Designing a minibinder against a DjlA N-terminal domain protein

The target, a co-chaperone DjlA N-terminal domain-containing protein from Gammaproteobacteria: MIASSLKSILKIFDERPSSDKEVQDLFNETVLMTLSRATSVDSNIHPVEVGIARQIVEELTGQDVTDRDIRVASSSAIYEVGSLSRYLNAVSSSLSLDRKLELVNGLAKVINADERITEREVFFFNMVVSDLNLRASDLCGLSQTQSF

The starting binder, 90 residues long: SESLEERLQIIIVEIYIGVVSNPGNPENIEEAIRKVLEKNGIPPSHHEKFIRMVKDGSIFFLSDDPDDPRYEKYKKELREILKDLKELKQ

The two are predicted to dock like this:
């Protein structure tokens, strides 16, 4: 399992996206892994967060996804927090700002799904934002060209 | 123990998450901010300052260059926020 997952990640790094489909596939995987991992950041899996994660993954990717798909993805060793951080940092240059914001906004909805936000979820959110090379001004809707 | 800066960062992230989770008109943004501030025990006398700083973006500005003169403005505003949070630590 780990060797197979690592091959998938290494293939992404070795074969830069060259088509709209490859970029979309990369975004779809990024969304699935990030939002699924969010459901297990705490020591407990929250069924409300799993359901919301499934809905948002379907909304962003257009793929039919089940709660089981979310739970399986959340337990993947390749997407443990440290491995996910490396993955996000590696794919950051291949994702547009709009795609990154869709992902981060979806993550916020998953984290807030049961209206209880934990410190671990806050750190996870900040890790994702940082790994995607997003600044606070990007999150609040200010353009990078805005004069200060 | 938790520093005032760490507490502020948690509050800012909670505000962002609350606002993004319920996208809508500006009235929803103020309500989202007030809910987070109430949850964190911040007295109502400080709410308008936080609301202003969130709505004008001043609390969210960051600089990759610590010596950038534009960052000095946000350091001042951040210090004011930390002063308000210090009153809650009593």
């Amino acid at each position: 399992m780990i060797a197979s997952s690592l091959k998938s990640i290494l293939k992404i790094f070795d074969e830069r996206p060259s088509s709209d489909k490859e970029v979309q596939d990369l975004f779809n995987e990024t969304v699935l892994m990030t939002l699924s991992r969010a459901t297990s950041v705490d020591s407990n899996i929250h069924p409300v967060e799993v359901g919301i994660a499934r809905q948002i993954v379907e909304e962003l990717t257009g793929q039919d996804v089940t709660d089981r798909d979310i739970r399986v993805a959340s337990s993947s060793a390749i997407y443990e927090v440290g491995s996910l951080s490396r993955y996000l940092n590696a794919v950051s240059s291949s994702l547009s700002l709009d795609r990154k914001l869709e992902l981060v906004n979806g993550l916020a909805k998953v984290i807030n799904a049961d209206e209880r936000i934990t410190e671990r979820e806050v750190f996870f959110f900040n890790m994702v934002v940082s790994d995607l090379n997003l600044r606070a001004s990007d999150l609040c809707g200010l353009s990078q060209t805005q004069s200060f | 123990s938790e520093s005032l800066e760490e507490r502020l960062q948690i509050i800012i992230v909670e505000i962002y998450i609350g606002v993004v989770s319920n996208p809508g008109n500006p009235e929803n943004i103020e309500e989202a901010i007030r809910k987070v501030l109430e949850k964190n025990g911040i007295p109502p006398s400080h709410h308008e300052k936080f609301i202003r700083m969130v709505k004008d973006g001043s609390i969210f500005f960051l600089s990759d260059d610590p010596d950038d003169p534009r960052y000095e403005k946000y350091k001042k505003e951040l210090r004011e926020i930390l002063k308000d949070l210090k009153e809650l630590k009593q």

The site is a largely helical, hydrophobic surface. Along the binder's first helix, Ile10 and Val13 rest on target Val122, Tyr16 lies against Phe125 and Leu139, and Ile17 sits among Ala108, Ile111, Asn112, Ile117 and Phe125. The binder's fourth helix reaches target Ala136 and Cys140. All structures and effects on binding here are a model's informed guesses, and none has been measured. Each mutant is compared with the parent sequence, meaning the best design up to that point.

1. Is binding impaired by V19L? No, it is predicted to be preserved. Neither valine nor the longer leucine at this first-helix position touches the target steadily. The binder shifts, and its Ser21 loses a hydrogen bond to the backbone of target Ala108. The parent sequence stays.

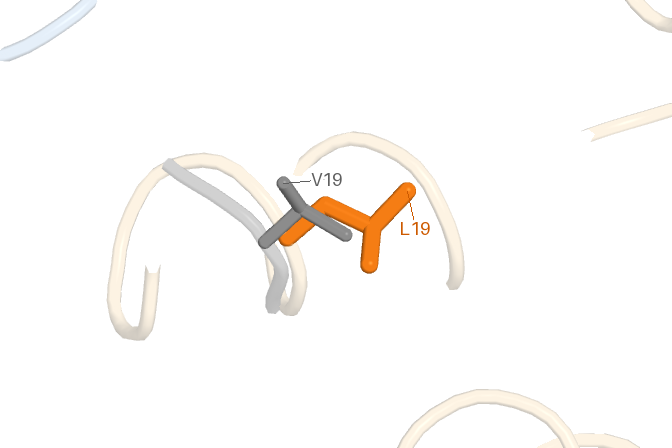
V19L, with no target residue near enough to draw; in the close-ups, old side chains are gray, new ones orange and target residues blue. These views use one predicted model apiece and draw its polar contacts as dashes; the text goes by what most predictions agree on, which may be fewer bonds.

2. With Y16A/S21G/F61Y, does the binder hold onto the target any differently? Yes, it is predicted to lose hold, and no reliable pose emerges. Alanine removes the ring that covers target Phe125 and Leu139, while glycine removes the hydroxyl that bonds to Ala108. Binder Phe61 only grazes Ser137 to begin with. The missing ring is a plausible cause, but the swaps cannot be separated.

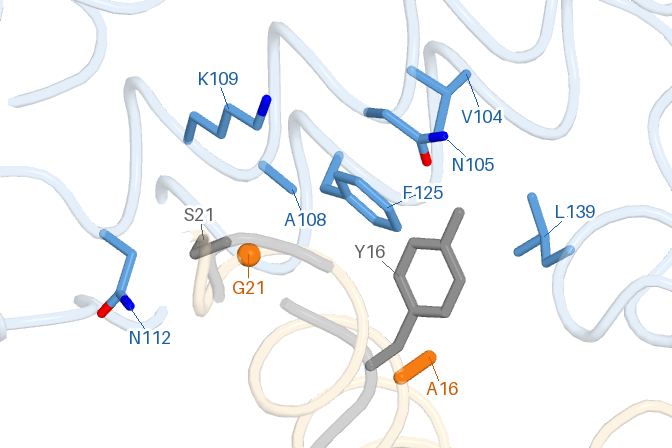
S21G and Y16A laid onto the earlier pose, near target Ala108, Asn112, Phe125 and Leu139.

3. Does Y16F/I17Y/V20A leave binding unchanged? No, predicted binding goes down, and the binder's placement becomes uncertain. The first helix loses a hydroxyl at 16, gains a bulky ring in the hydrophobic niche at 17, and has less side chain at 20 to meet target Asn105 and Ala108. Crowding and lost packing may both contribute.

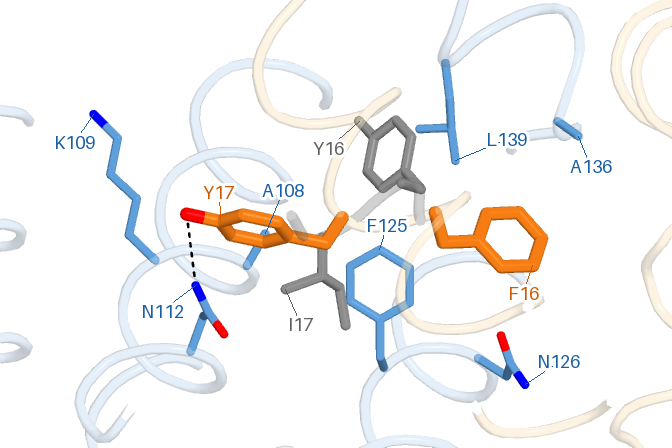
I17Y and Y16F beside target Ala108, Asn112, Phe125 and Leu139.

4. State whether I10R/I17L/D64Y/R70M is favourable or unfavourable for binding. Unfavourable, in the prediction, with no dependable pose. Arginine brings a charge to where Ile10 lies on target Val122, and leucine changes the branching at 17. These are likelier causes than the other swaps, since binder Asp64 only brushes Arg135 and Arg70 has no lasting contact.

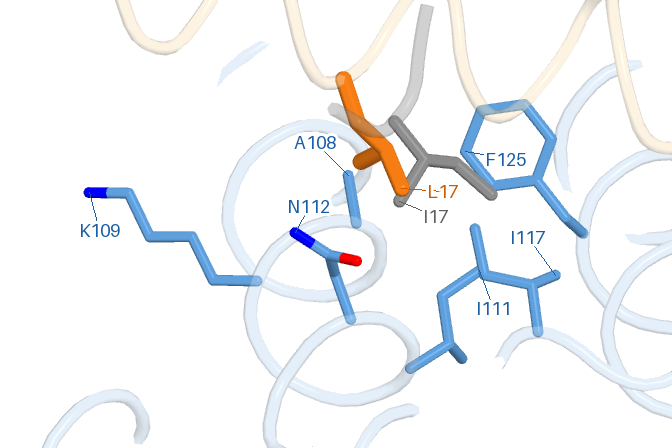
I17L among target Ala108, Ile111, Ile117 and Phe125.

5. Is binding impaired by R70K? Yes, it is predicted to be impaired, and the model cannot place the binder with confidence. Arg70, in the fifth helix, has no stable contact with the target, and lysine keeps its charge. The contacts do not explain this result.

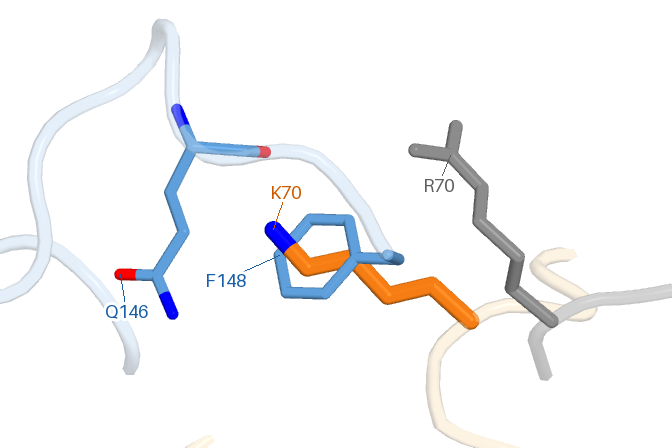
R70K laid onto the earlier pose, with target Gln146 and Phe148.

6. Does the F61Y/R70G/Y74F mutant grip the target any differently? Yes, its computed grip is weaker and its pose unsettled. Of the original residues, only Phe61 even skims the target, at Ser137. Glycine might destabilise the fifth helix, but no lost contact accounts for the drop.

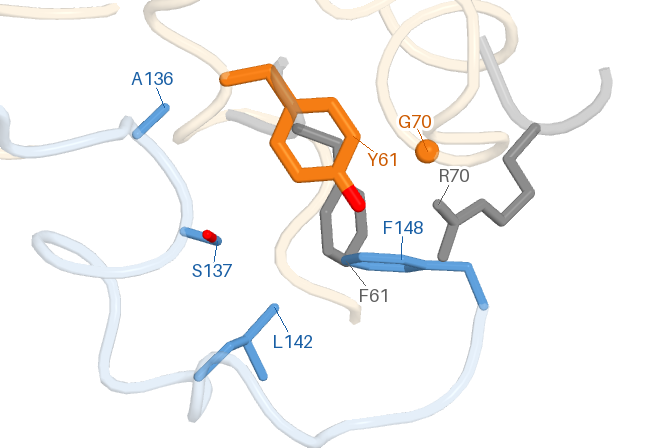
F61Y and R70G laid onto the earlier pose, with target Ala136, Ser137, Leu142 and Phe148.

7. Does E14K/V19L/K39R leave binding unchanged? No, predicted binding goes up. Lys14 keeps glutamate's contact with target Ile117 and adds Val122, probably through its long hydrocarbon stem. Leu19 now reaches Phe148, the last residue of the target chain, and binder Ile10 picks up Glu119. Arg39 makes no steady contact, where lysine had grazed Ile117. V19L alone was neutral, so the gain seems to need at least one other swap. This mutant becomes the parent sequence.

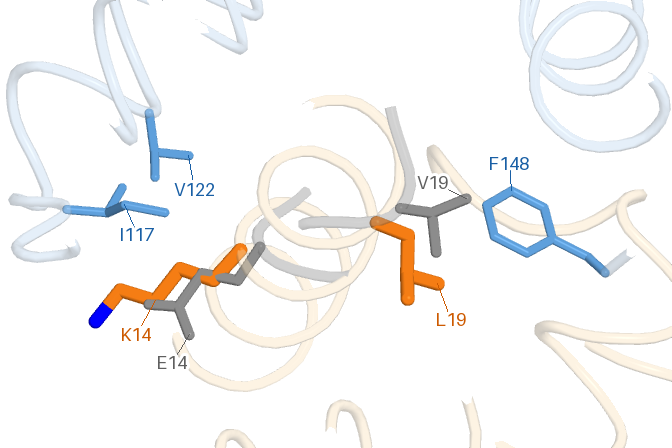
E14K and V19L with target Ile117, Val122 and Phe148.

8. Is L19E/K55A/D68N favourable or unfavourable for binding? Strongly unfavourable, by prediction, and no credible pose remains. Glutamate puts a charge where Leu19 meets the ring of target Phe148, a poor chemical match. That is the likeliest cause, as binder Lys55 has no steady contact and Asp68 hardly reaches Arg135.

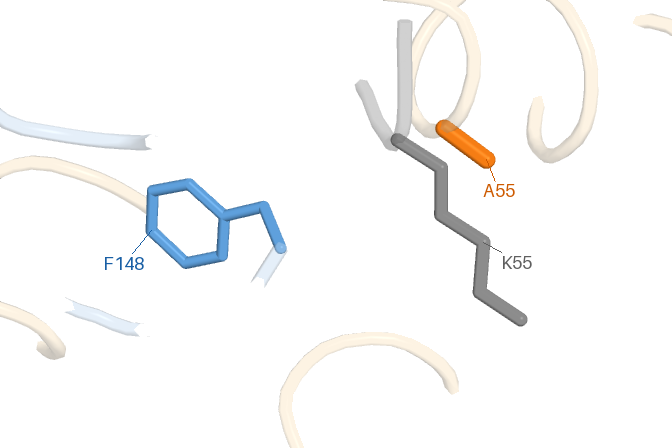
K55A laid onto the earlier pose, near target Phe148.

9. Is binding impaired by K55R/S63L/D65V/R70S? Not at all; it is predicted to be enhanced. Unlike lysine, Arg55 in the third helix lies against target Phe148 and hydrogen-bonds to its backbone. Ser70 removes a positive charge that has come close to target Arg135, while the loop residues Leu63 and Val65 make no steady contact. Binder Tyr16 gains Ser143, Ser21 moves its hydrogen bond from Ala108 to Asn112, and Val20 leaves Asn105. The new bond and the relieved repulsion may both help. All four swaps are carried forward.

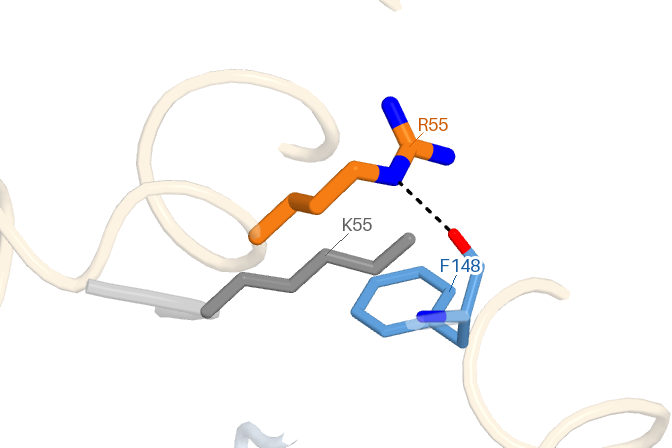
K55R beside target Phe148.

10. If we swap in I10W, does the binder hold on any differently? Yes, it is predicted to lose much of its hold, with no trustworthy pose. Ile10 fits against target Glu119 and Val122. Tryptophan is also hydrophobic, so its size and shape are the probable trouble.

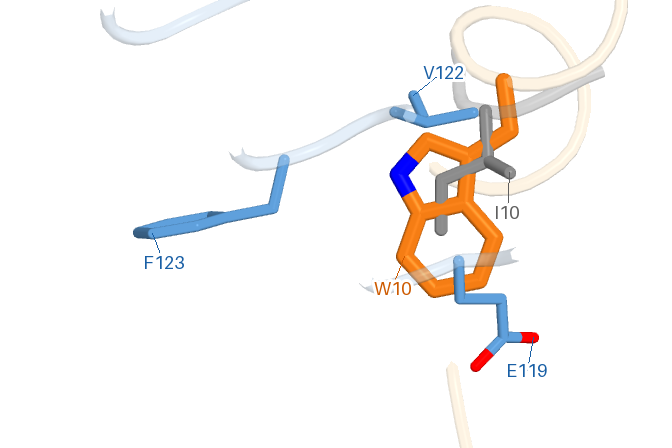
I10W against target Glu119, Val122 and Phe123.

11. Does Y16E/K35R/R39K leave binding unchanged? No, modelled binding falls steeply and the pose is lost. In the parent sequence, Tyr16 covers target Phe125, Leu139 and Ser143 and hydrogen-bonds to the Leu139 backbone, an unwelcoming setting for glutamate. The second-helix swaps keep their charges but could disturb two links to target Glu115: a salt bridge from Lys35 and a backbone hydrogen bond from Arg39.

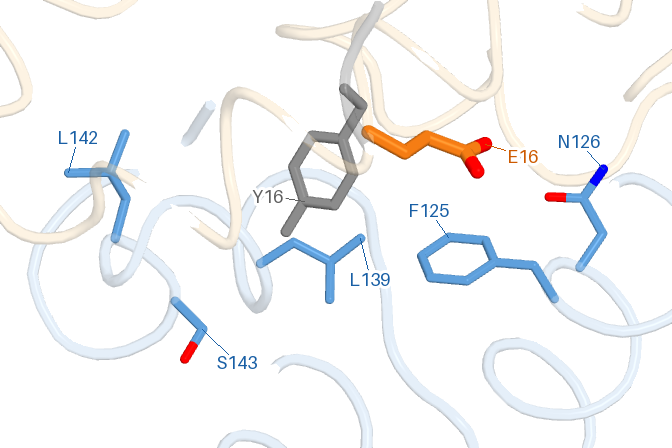
Y16E near target Phe125, Leu139 and Ser143.

12. State whether R55W is favourable or unfavourable for binding. The prediction is unfavourable. Tryptophan keeps neither arginine's packing on target Phe148 nor its backbone hydrogen bond. Binder Ile29 also leaves Phe148 and Tyr16 leaves Ser143, despite small gains elsewhere. This lone swap suggests that a flexible hydrogen-bond donor suits position 55 better than a large ring.

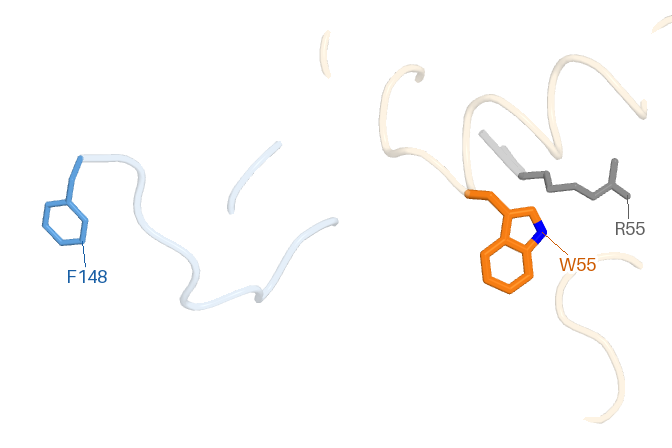
R55W near target Phe148.

13. Is binding impaired by E30L? No, the model expects it to be enhanced. Both residues touch target Phe148 from the second helix, but leucine offers the ring a nonpolar surface in place of a carboxylate, presumably a better match. Binder Leu19 also gains contact with Ser143, Gln146 and Phe148. E30L joins the parent sequence.

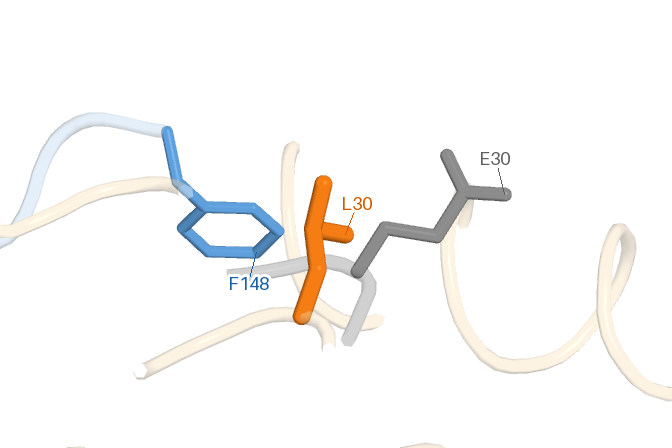
E30L against target Phe148.

14. With S21G/I29K/D64P, does the binder hold on any differently? Yes, it is predicted to hold on better. Lys29 keeps isoleucine's contact with target Phe148 and adds a hydrogen bond to Gln146. Gly21 gives up serine's bond to Asn112 and most of its packing, while Pro64 gives up aspartate's bond to the Ala136 backbone. Proline may reshape its loop, since binder Leu63 now meets Leu139 and Val65 meets Arg135. These gains appear to outweigh the losses, which include Leu19 leaving Ser143. The three swaps are kept together.

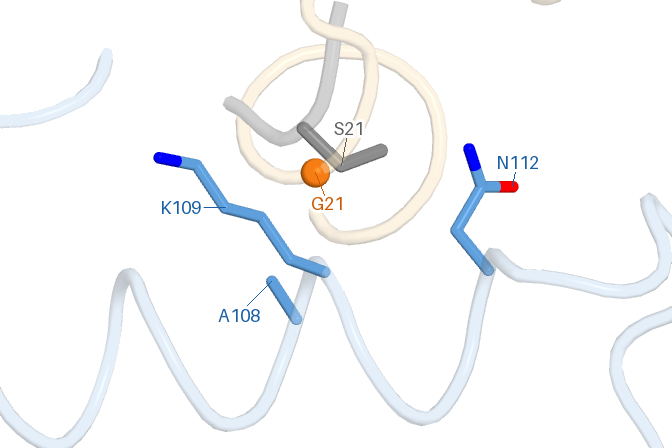
S21G near target Ala108, Lys109 and Asn112.

15. Does F61M leave binding unchanged? Yes, predicted binding is about the same. Methionine, in the fourth helix, retains contact with target Ala136 and Cys140 and drops Ser137. A nonpolar side chain seems sufficient here without a ring. The parent sequence keeps Phe61.

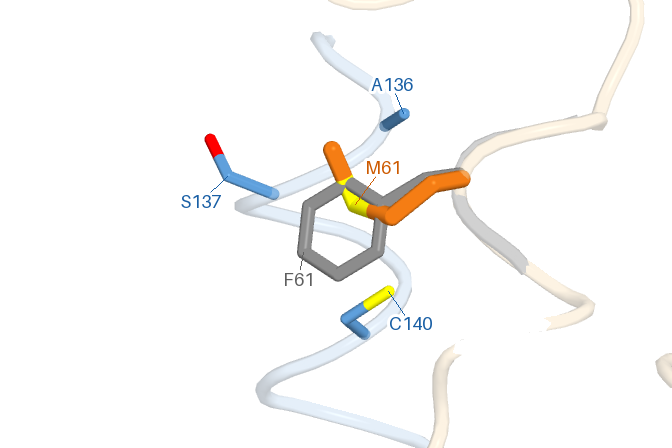
F61M beside target Ala136, Ser137 and Cys140.

16. Is E2R/N22F/F60Y/L63Y favourable or unfavourable for binding? Very unfavourable, as modelled. Arg2 turns a repulsion with target Glu119 into a salt bridge and touches Phe123, and Phe22 reaches Glu115. However, Tyr60 loosens its contact with Ser143, Tyr63 leaves Leu139, and binder Phe61 loses Ala136 and Ser137. The new salt bridge apparently cannot make up for poorer packing around the fourth helix.

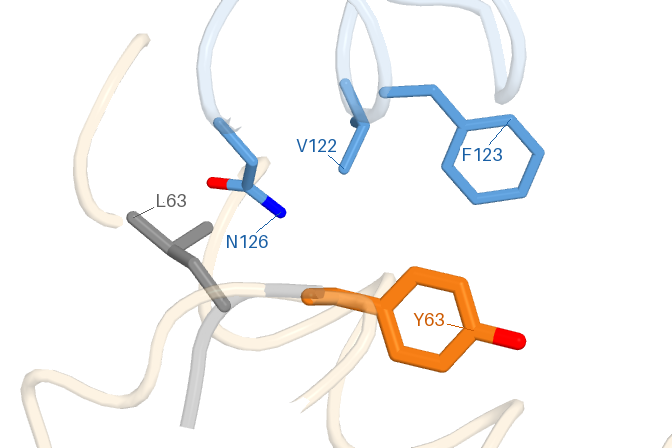
L63Y with the old binder laid onto the new pose, near target Val122, Phe123 and Asn126.

17. Is binding impaired by Y16F/G18F/V65P? Yes, severely so in the prediction. Phe16 keeps tyrosine's packing but has no hydroxyl to bond to the backbone of target Leu139. Phe18, like glycine, only skims Asn112 and Ile117, and Pro65 loses valine's contact with Arg135. The hydrogen bonds from binder Lys29 to Gln146 and from Arg39 to Glu115 also disappear. The lost bonds may explain the fall, though no one swap can be blamed.

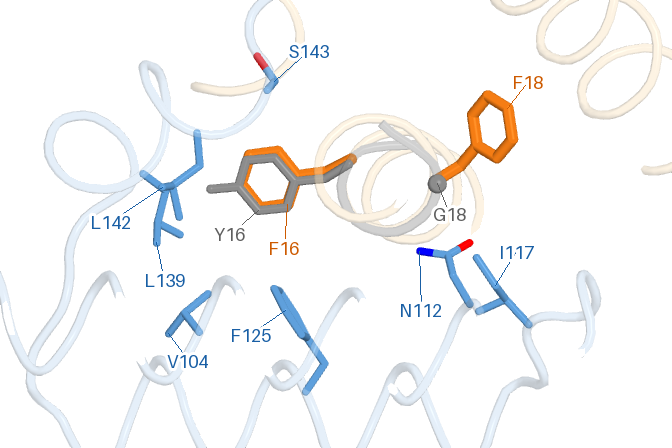
Y16F and G18F with target Asn112, Ile117, Phe125 and Leu139.

18. Does the I10L/Y16F/I17A mutant grip the target any differently? Yes, its expected grip is far weaker, with no convincing pose. Leucine reshapes the side chain lying on target Glu119, Val122 and Phe123, and position 16 again loses its hydroxyl. Alanine probably leaves a gap among Ala108, Ile111, Ile117 and Phe125.

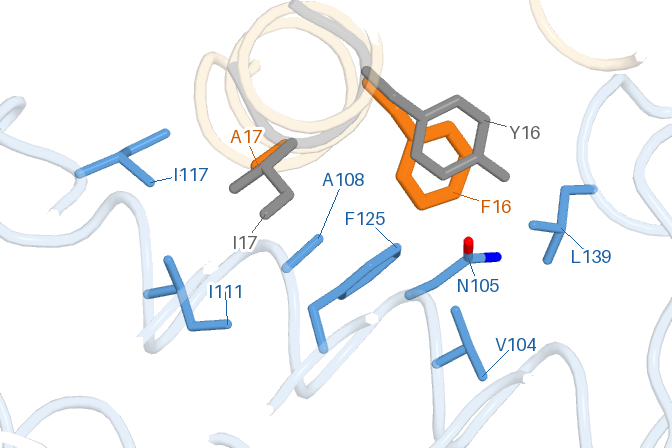
Y16F and I17A near target Ala108, Ile111, Ile117, Phe125 and Leu139.

19. Does L19V/R55W/P64T leave binding unchanged? No, computed binding drops sharply. The shorter Val19 loses target Phe148 and scarcely reaches Gln146. Trp55 does touch Phe148 this time but again lacks the backbone hydrogen bond. Binder Val54 leaves Phe148, Lys29 loses its bond to Gln146, and Ile10 leaves Phe123. Thr64 gains Ala136, which seems little compensation for the looser hold on the target's tail.

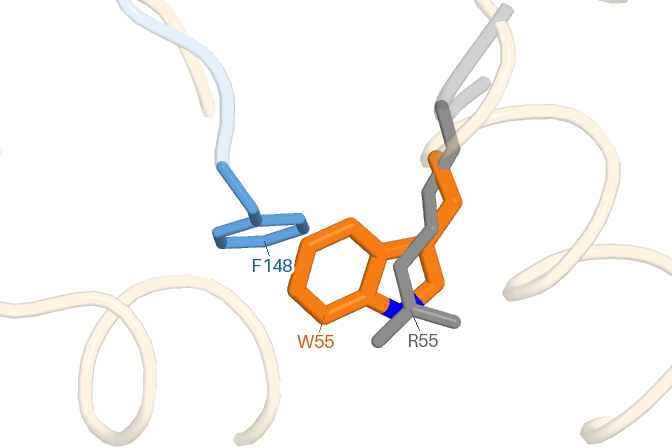
R55W beside target Phe148.

The best design is mutant 14, which carries E14K/V19L/S21G/I29K/E30L/K39R/K55R/S63L/D64P/D65V/R70S. It is predicted to bind far better than the start, and the model is confident of its interface.

Its sequence: SESLEERLQIIIVKIYIGLVGNPGNPENKLEAIRKVLERNGIPPSHHEKFIRMVRDGSIFFLLPVPDDPSYEKYKKELREILKDLKELKQ

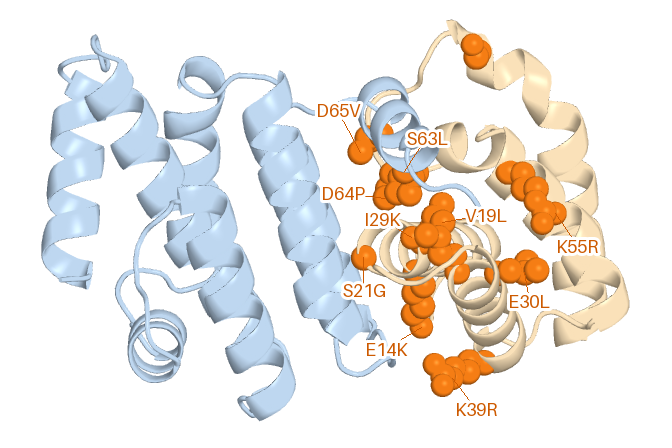
The final complex, with the target pale blue, the binder pale orange and side chains that differ from the start as orange spheres.

Against this target, the predictions favour a closely fitted hydrophobic face on the binder's first helix: Ile10 and Val13 on target Val122, Ile17 among Ala108, Ile111, Ile117 and Phe125, and Tyr16 supplying both a ring for Phe125 and a hydrogen bond to the Leu139 backbone. Every mutant altering position 10, 16 or 17 fares worse, although only I10W is tested alone.

They also favour enclosing the target's terminal Phe148 with nonpolar side chains, notably binder Leu19 and Leu30 alongside Pro26, Ile33 and Val54. Long positive side chains suit the rim, where Arg55 bonds to the Phe148 backbone and Lys29 to Gln146. Near target Ala136 and Cys140, position 61 accepts phenylalanine or methionine, and Leu63 covers Leu139.

The swaps to avoid, on these predictions, are tryptophan at 10 or 55 and, less certainly, glutamate at 16, 19 or 30, or any change that gives up close packing for a peripheral salt bridge.